The site on the gliding motility lipoprotein GldH from Saprospiraceae posed a mixed chemical problem: aromatic and aliphatic side chains lay among charged and polar ones, across strands and loops. A binder had to cover the greasy parts without leaving polar groups buried and unpaired.

Target sequence: MIRAAFIAFTFLLTLSACDRGVLVSEKWKWKDQQWINGDKKSFVMEALDTTTVYQMDIQLSHEETYKYQNLYIKTLTKYPSGKEVSSVTSLELINEDGSWAGDKGEGGRKVDIPLQHRFTFPEVGSYTWSVEPFMRVDTVEGINSLKVVCRQVKE

Starting 90-residue minibinder: MSELEKIISGVFPEEVKEQARKLFKEFQEKIKDREFSEDNEEEIEEELEKYIREGFKERGIDLSSEEFEDILDMGWVYIKIFLEEKLNNQ

Predicted starting complex, target first:
Amino acid sequence: MIRAAFIAFTFLLTLSACDRGVLVSEKWKWKDQQWINGDKKSFVMEALDTTTVYQMDIQLSHEETYKYQNLYIKTLTKYPSGKEVSSVTSLELINEDGSWAGDKGEGGRKVDIPLQHRFTFPEVGSYTWSVEPFMRVDTVEGINSLKVVCRQVKE
Amino acid sequence: MSELEKIISGVFPEEVKEQARKLFKEFQEKIKDREFSEDNEEEIEEELEKYIREGFKERGIDLSSEEFEDILDMGWVYIKIFLEEKLNNQ
């Protein structure tokens, strides 16, 4: 009676702490560590207003044997209005001294890269965001995973 | 920051980066009026490779095979952005 009710109330208070203002968090893994040219990864974001500030971050995991200093990606954002904006961005993977920027761990290196710092959605509605490699080669070898997080900036 | 500055990447001496930028812009100008299609992309890439190789040789800059491939990768990204914009405007 009293013990069961107390436990239930205590447990409910801890559940509400998990929402950190994450609008979207998507992760893709390549079992063969190959990201092929034209292989777009995408997700949908719902913007409820035009005033909330967000940031978008990438976490890239790559093999220790990855042979480039960077990874070029092409991103495409499709607006609710149907407007499309694309951009080519270099994900820098080495420090100025030539060492890997990412932390050493199981499966290679993991690097956190801010993609877009502090932005608002200019329209209310559904946005489709996609990413693909933009390297000179048809197959990018040595990519383990890519994680993209769009979250609300906290005051 | 220009599109070219956004794509220059990696650890290189500043002189090497400066000459790479010049070569990439020169090549873009050389091909600006060329008709582009998926059928001639490989030809344009081969021409860029030759242009960059000869350009660094003329400037007396000796690149390792790895350094050359990195420079070519950057140059191709710059040129491909330009070519894709041409296709979108056709």
């Amino acid at each position: 009676m009293i013990r069961a009710a107390f436990i239930a109330f205590t447990f409910l208070l801890t559940l509400s702490a998990c929402d950190r203002g994450v609008l979207v968090s998507e992760k893709w893994k390549w079992k063969d560590q190959q990201w092929i040219n034209g292989d777009k990864k995408s997700f949908v974001m719902e913007a409820l207003d035009t005033t909330t500030v967000y940031q978008m971050d990438i976490q890239l995991s790559h093999e220790e044997t990855y042979k480039y200093q960077n990874l070029y990606i092409k991103t495409l954002t499709k607006y609710p209005s149907g407007k499309e904006v694309s951009s080519v961005t270099s994900l820098e993977l080495i420090n100025e001294d030539g060492s890997w920027a990412g932390d050493k761990g199981e499966g290679g290196r993991k690097v956190d890269i801010p993609l877009q710092h502090r932005f608002t959605f200019p329209e209310v509605g559904s946005y489709t965001w996609s990413v693909e490699p933009f390297m000179r080669v048809d197959t990018v070898e040595g990519i383990n995973s890519l994680k993209v997080v769009c979250r609300q900036v906290k005051e | 920051m220009s599109e070219l500055e956004k794509i220059i990447s990696g650890v290189f001496p500043e002189e090497v980066k400066e000459q790479a930028r010049k070569l990439f812009k020169e090549f873009q100008e050389k091909i600006k009026d060329r008709e582009f299609s998926e059928d001639n992309e490989e030809e344009i890439e081969e021409e860029l490779e030759k242009y960059i190789r000869e350009g660094f040789k003329e400037r007396g800059i000796d690149l390792s095979s790895e350094e050359f491939e990195d420079i070519l990768d950057m140059g191709w990204v710059y040129i491909k952005i330009f070519l894709e914009e041409k296709l979108n405007n056709q």

All structures here were modelled, and the effects on binding were computed from them rather than measured.

At the start, binder helix 4 lay against target Y72, V88, F134 and R136, while helix 1 and the following loop reached target Q69, N70, Y72, E92 and E96. Each mutant was made from, and compared with, the current lead. All mutations were in the binder.

### Mutant 1: positions 9 and 81

S to K at position 9, with I to T at position 81, was predicted to bind worse. In the binder loop, S9 had hydrogen-bonded to target N70 and E92, whereas lysine only rested against E92. On helix 4, the smaller threonine gave up most of isoleucine's contact with target V88 and F134. Either loss could have been responsible.

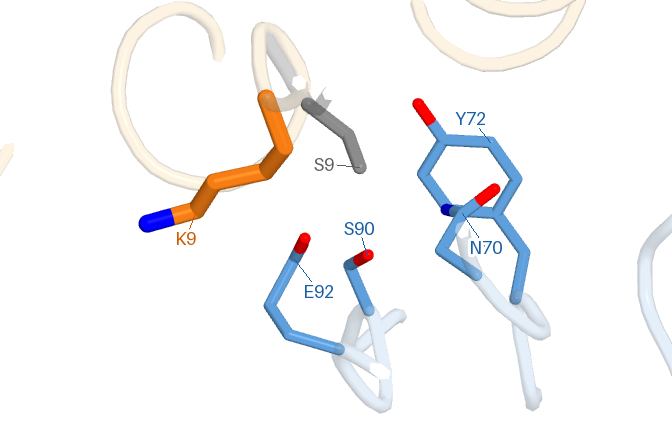
S to K at position 9 near target N70, Y72, S90 and E92, with the old side chain gray, the new one orange and target residues blue. The close-ups each come from a single predicted structure, whose polar contacts are dashed; the description keeps to bonds found in a majority of the models.

### Mutant 2: position 84

E to A at position 84 made the modelled interaction much weaker. This helix 4 glutamate had formed a salt bridge with target K74 and leaned on target F134. The mutant could not be placed reliably, plausibly because alanine lacked both the charge and the reach.

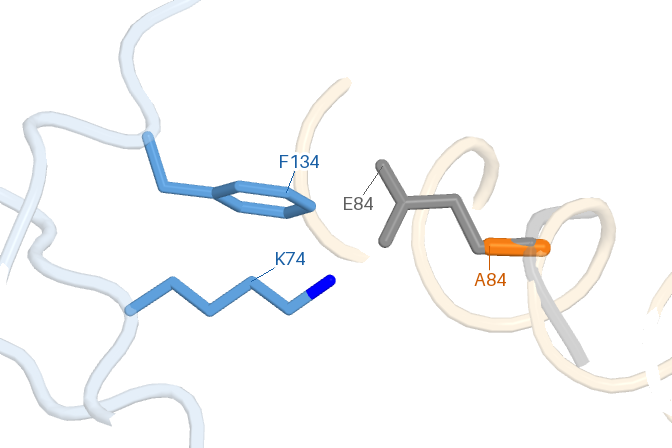
E to A at position 84, overlaid on the earlier pose, with target K74 and F134.

### Mutant 3: positions 70 and 73

With D to N at both positions 70 and 73, the modelled interaction got stronger, and this became the current lead. On helix 4, residue 70 went from hydrogen-bonding target Q69 to bonding the backbone of target K67 and Q69 and touching Y68. Residue 73 traded its salt bridge with target R136 for a hydrogen bond to that residue's backbone, and settled against target Y68, Y72 and M135. Binder F12 also met target Q69.

Neutral amides can donate hydrogen bonds and cost less to bury than carboxylates, which probably helped, though neither mutation was tested alone.

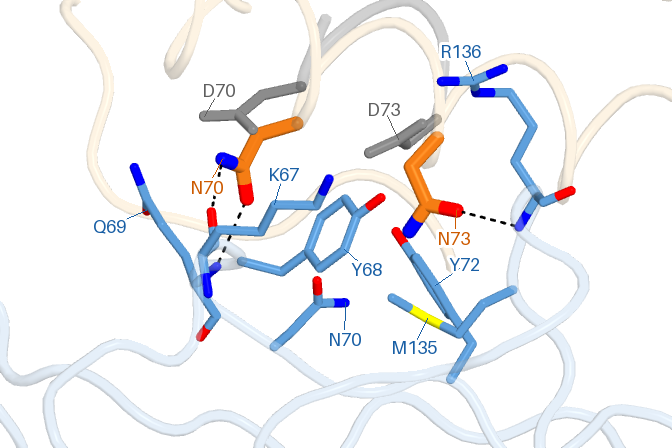
D to N at positions 70 and 73, with target K67, Y68, Q69, Y72, M135 and R136.

### Mutant 4: position 77

V to Y at position 77 was predicted to bind far worse. The helix 4 valine had nestled against target Y72 and F134. No dependable binding geometry emerged with tyrosine, suggesting too little room for its ring.

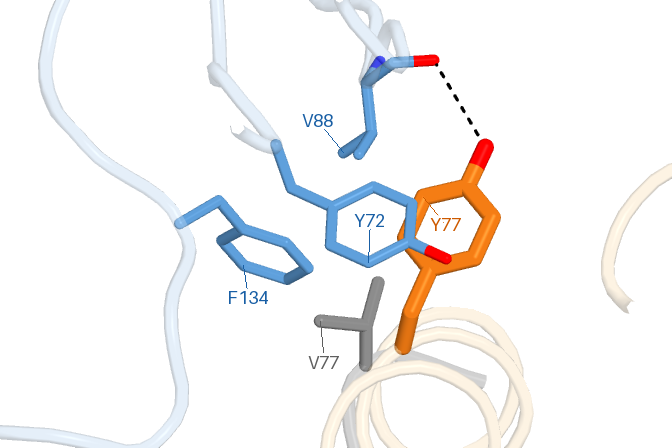
V to Y at position 77, beside target Y72, V88 and F134.

### Mutant 5: positions 7 and 73

I to V at position 7 plus N to M at position 73 left predicted binding about level, and neither was kept. In helix 1, valine preserved the packing and backbone hydrogen bond with target Y72. Methionine covered target Y68, Y72, M135 and R136 but lost the bond to the R136 backbone, and binder N70 lost its bond to target K67. Hydrophobic packing may have compensated.

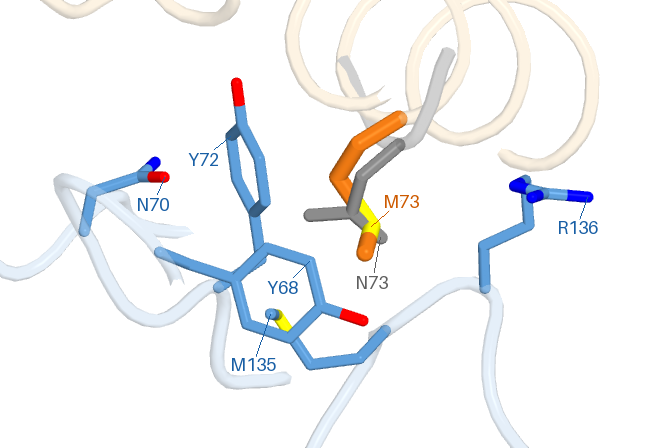
N to M at position 73, among target Y68, Y72, M135 and R136.

### Mutant 6: positions 10 and 12

G to V at position 10 and F to L at position 12 sharply weakened the modelled interaction. Valine touched target Q69, which glycine had only grazed, but leucine lost phenylalanine's contact with it. The binder loop may have needed glycine's backbone freedom, the aromatic ring, or both.

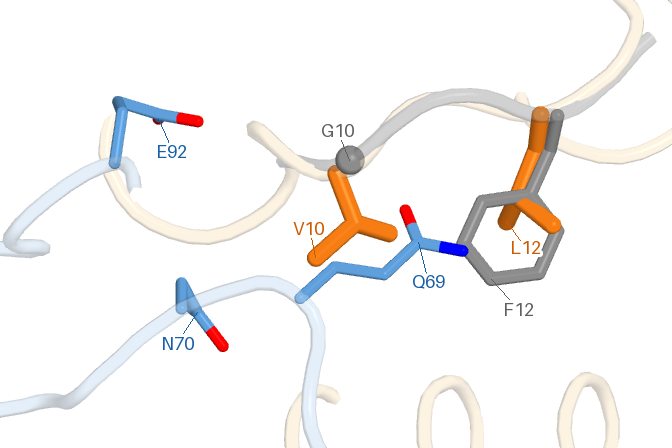
G to V at position 10 and F to L at position 12, with target Q69, N70 and E92.

### Mutant 7: positions 10 and 12

The mutant with G to Q at position 10 and F to H at position 12 was predicted to bind much worse. Glutamine gained hydrogen bonds to target N70, Y72 and S90, while histidine left target Q69 and only brushed E96. Meanwhile, binder S9 lost its bond to target E92, and binder V11 lost hold of target Q69 and E96. The new bonds apparently came at the expense of the loop's overall fit.

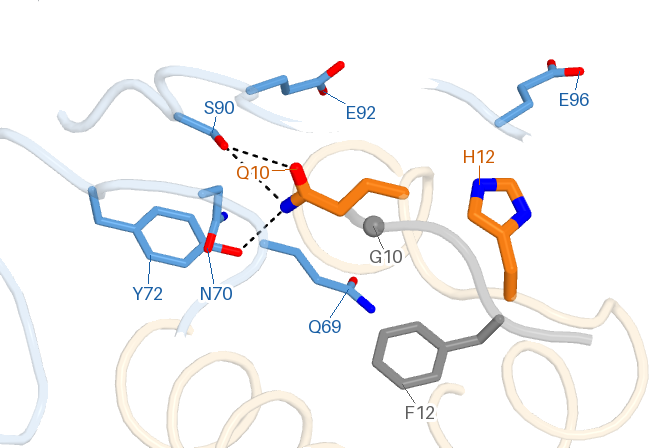
G to Q at position 10 and F to H at position 12, with target Q69, N70, Y72, S90, E92 and E96.

### Mutant 8: position 73

After N to H at position 73, the modelled interaction got far weaker. Histidine touched target Y72, M135 and R136 but lost Y68 and the backbone hydrogen bond. Binder N70 also let go of target K67 and Y68, and binder F12 of target Q69. Since flexible methionine had been tolerated without that hydrogen bond, the rigid ring's shape seemed the likelier problem.

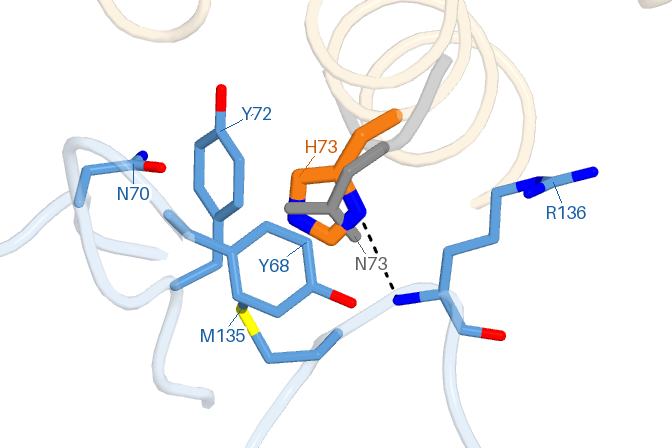
N to H at position 73, among target Y68, Y72, M135 and R136.

### Mutant 9: positions 72 and 81

Combining L to W at position 72 with I to N at position 81 gave far worse predicted binding. On helix 4, leucine had lain against target R136 and isoleucine against target V88 and F134. The mutant had no reliable placement, so excess bulk at 72 and polarity at 81 both remained suspects.

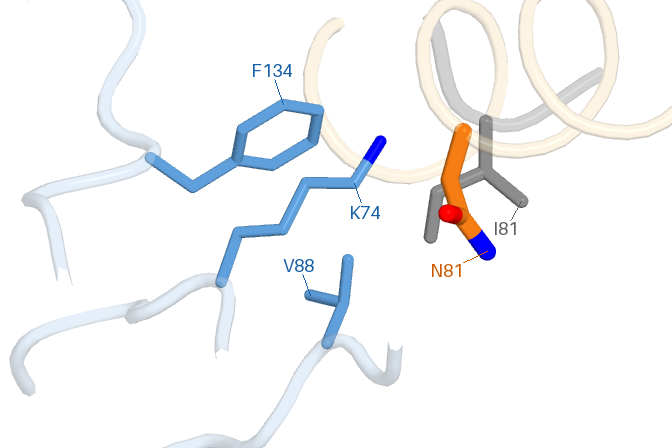
I to N at position 81, near target K74, V88 and F134.

### Mutant 10: positions 77 and 84

V to L at position 77 together with E to K at position 84 greatly weakened the modelled interaction, leaving its geometry uncertain. Leucine may have crowded target Y72 and F134, while lysine replaced the salt bridge partner of target K74 with a like charge. Both readings fitted the earlier single mutants.

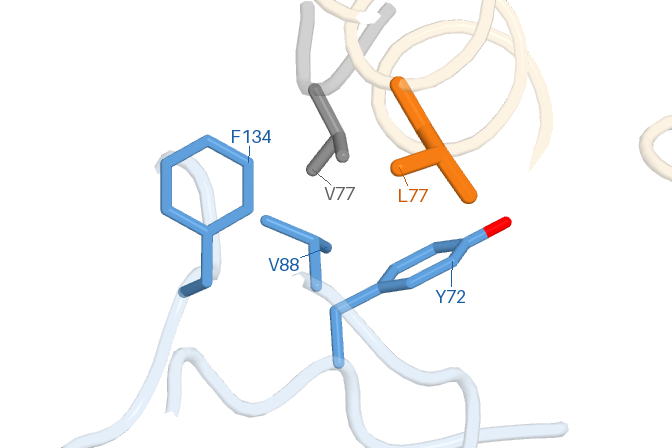
V to L at position 77, beside target Y72, V88 and F134.

### Mutant 11: position 66

E to Y at position 66 was predicted to bind better and was carried into the current lead. The helix 4 glutamate had only skimmed target K67. Tyrosine both lay against target Q69 and hydrogen-bonded to it, so a ring with a polar tip seemed to suit that amide.

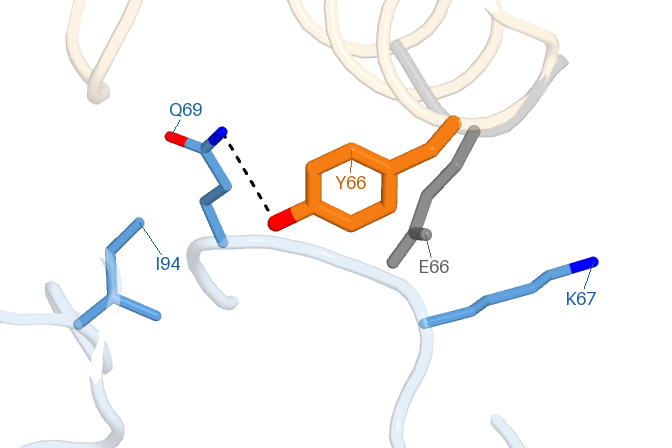
E to Y at position 66, with target K67, Q69 and I94.

### Mutant 12: position 7

I to T at position 7 left the modelled interaction essentially unchanged and was not kept. Threonine lost the packing against target Y72 but retained the backbone hydrogen bond, suggesting that this side chain contributed little.

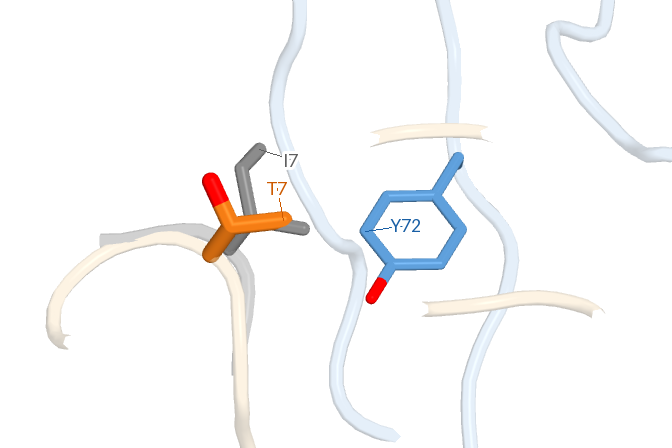
I to T at position 7, next to target Y72.

### Mutant 13: positions 7 and 9

Pairing I to T at position 7 with S to K at position 9 made little difference to predicted binding, so the current lead stayed. Neither residue held a consistent contact, which removed their bonds to target Y72 and E92, and binder N73 also slipped off target Y72. The contacts did not explain why this cost so little.

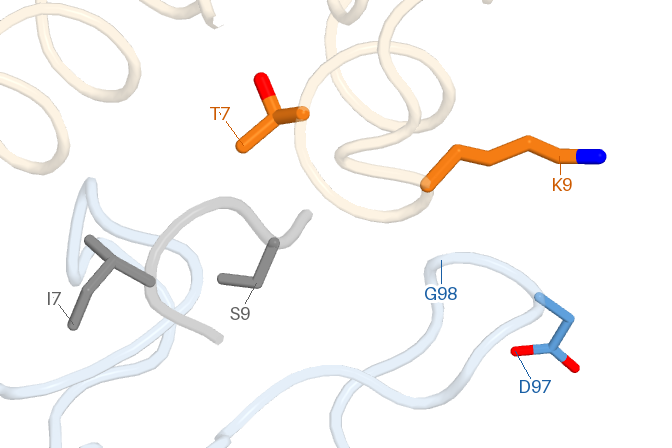
I to T at position 7 and S to K at position 9, with the old binder overlaid on the new pose near target D97 and G98.

### Mutant 14: position 72

L to M at position 72 weakened the modelled interaction. Both side chains lay against target R136, so the contacts offered no clear reason. Branched, less flexible leucine may simply have fitted better.

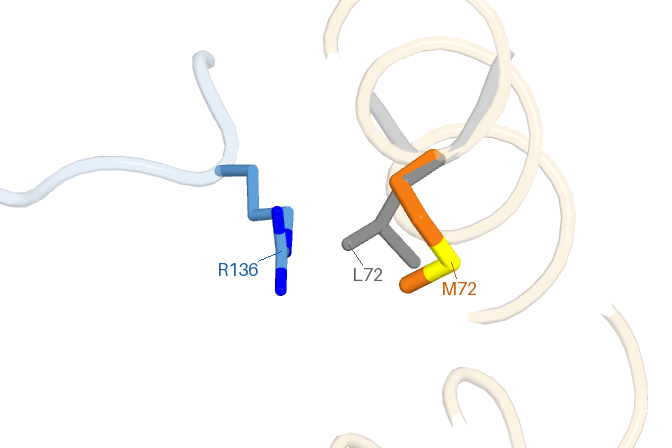
L to M at position 72, beside target R136.

### Mutant 15: positions 1 and 65

With M to E at position 1 and S to D at position 65, predicted binding held steady, and neither was kept. These positions, at the N-terminus and on helix 4, made no lasting target contact before or after.

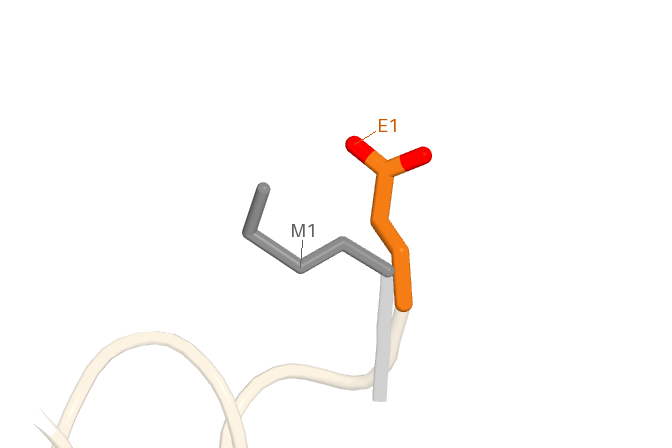
M to E at position 1, with no target residue close enough to draw.

### What the predictions favored

The best design carried E to Y at position 66 and D to N at positions 70 and 73, and was predicted to bind far better than the start, with a confidently modelled interface.

Final sequence: MSELEKIISGVFPEEVKEQARKLFKEFQEKIKDREFSEDNEEEIEEELEKYIREGFKERGIDLSSYEFENILNMGWVYIKIFLEEKLNNQ

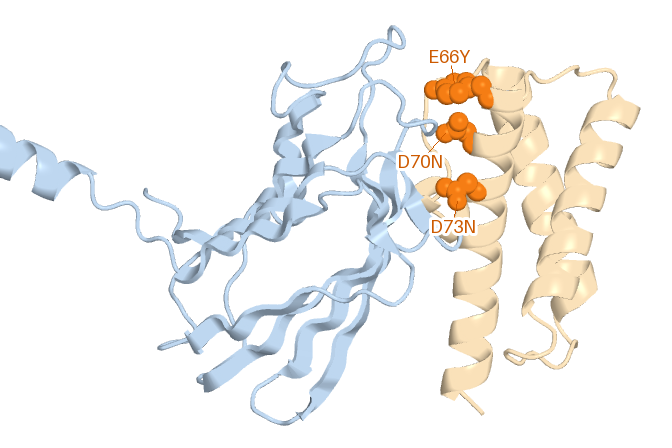
The final complex, with the target pale blue, the binder pale orange and the mutated side chains as orange spheres.

Binder helix 4 carried most of the interface. The predictions favored neutral hydrogen-bonding side chains facing the target loops: tyrosine at 66 and asparagine at 70 and 73, with methionine tolerated at 73. They favored compact valine at 77 and, less certainly, isoleucine at 81 on the hydrophobic patch, plus glutamate at 84 opposite target K74. Leucine was preferred at 72, flanking target R136 alongside binder E45, E69 and W76, which were never varied.

Binder positions 1, 7 and 65 looked permissive, and the evidence at 9 was mixed. The predictions argued against enlarging 77, placing histidine at 73, removing the acid at 84, or replacing binder G10 and F12 together, even when that added hydrogen bonds.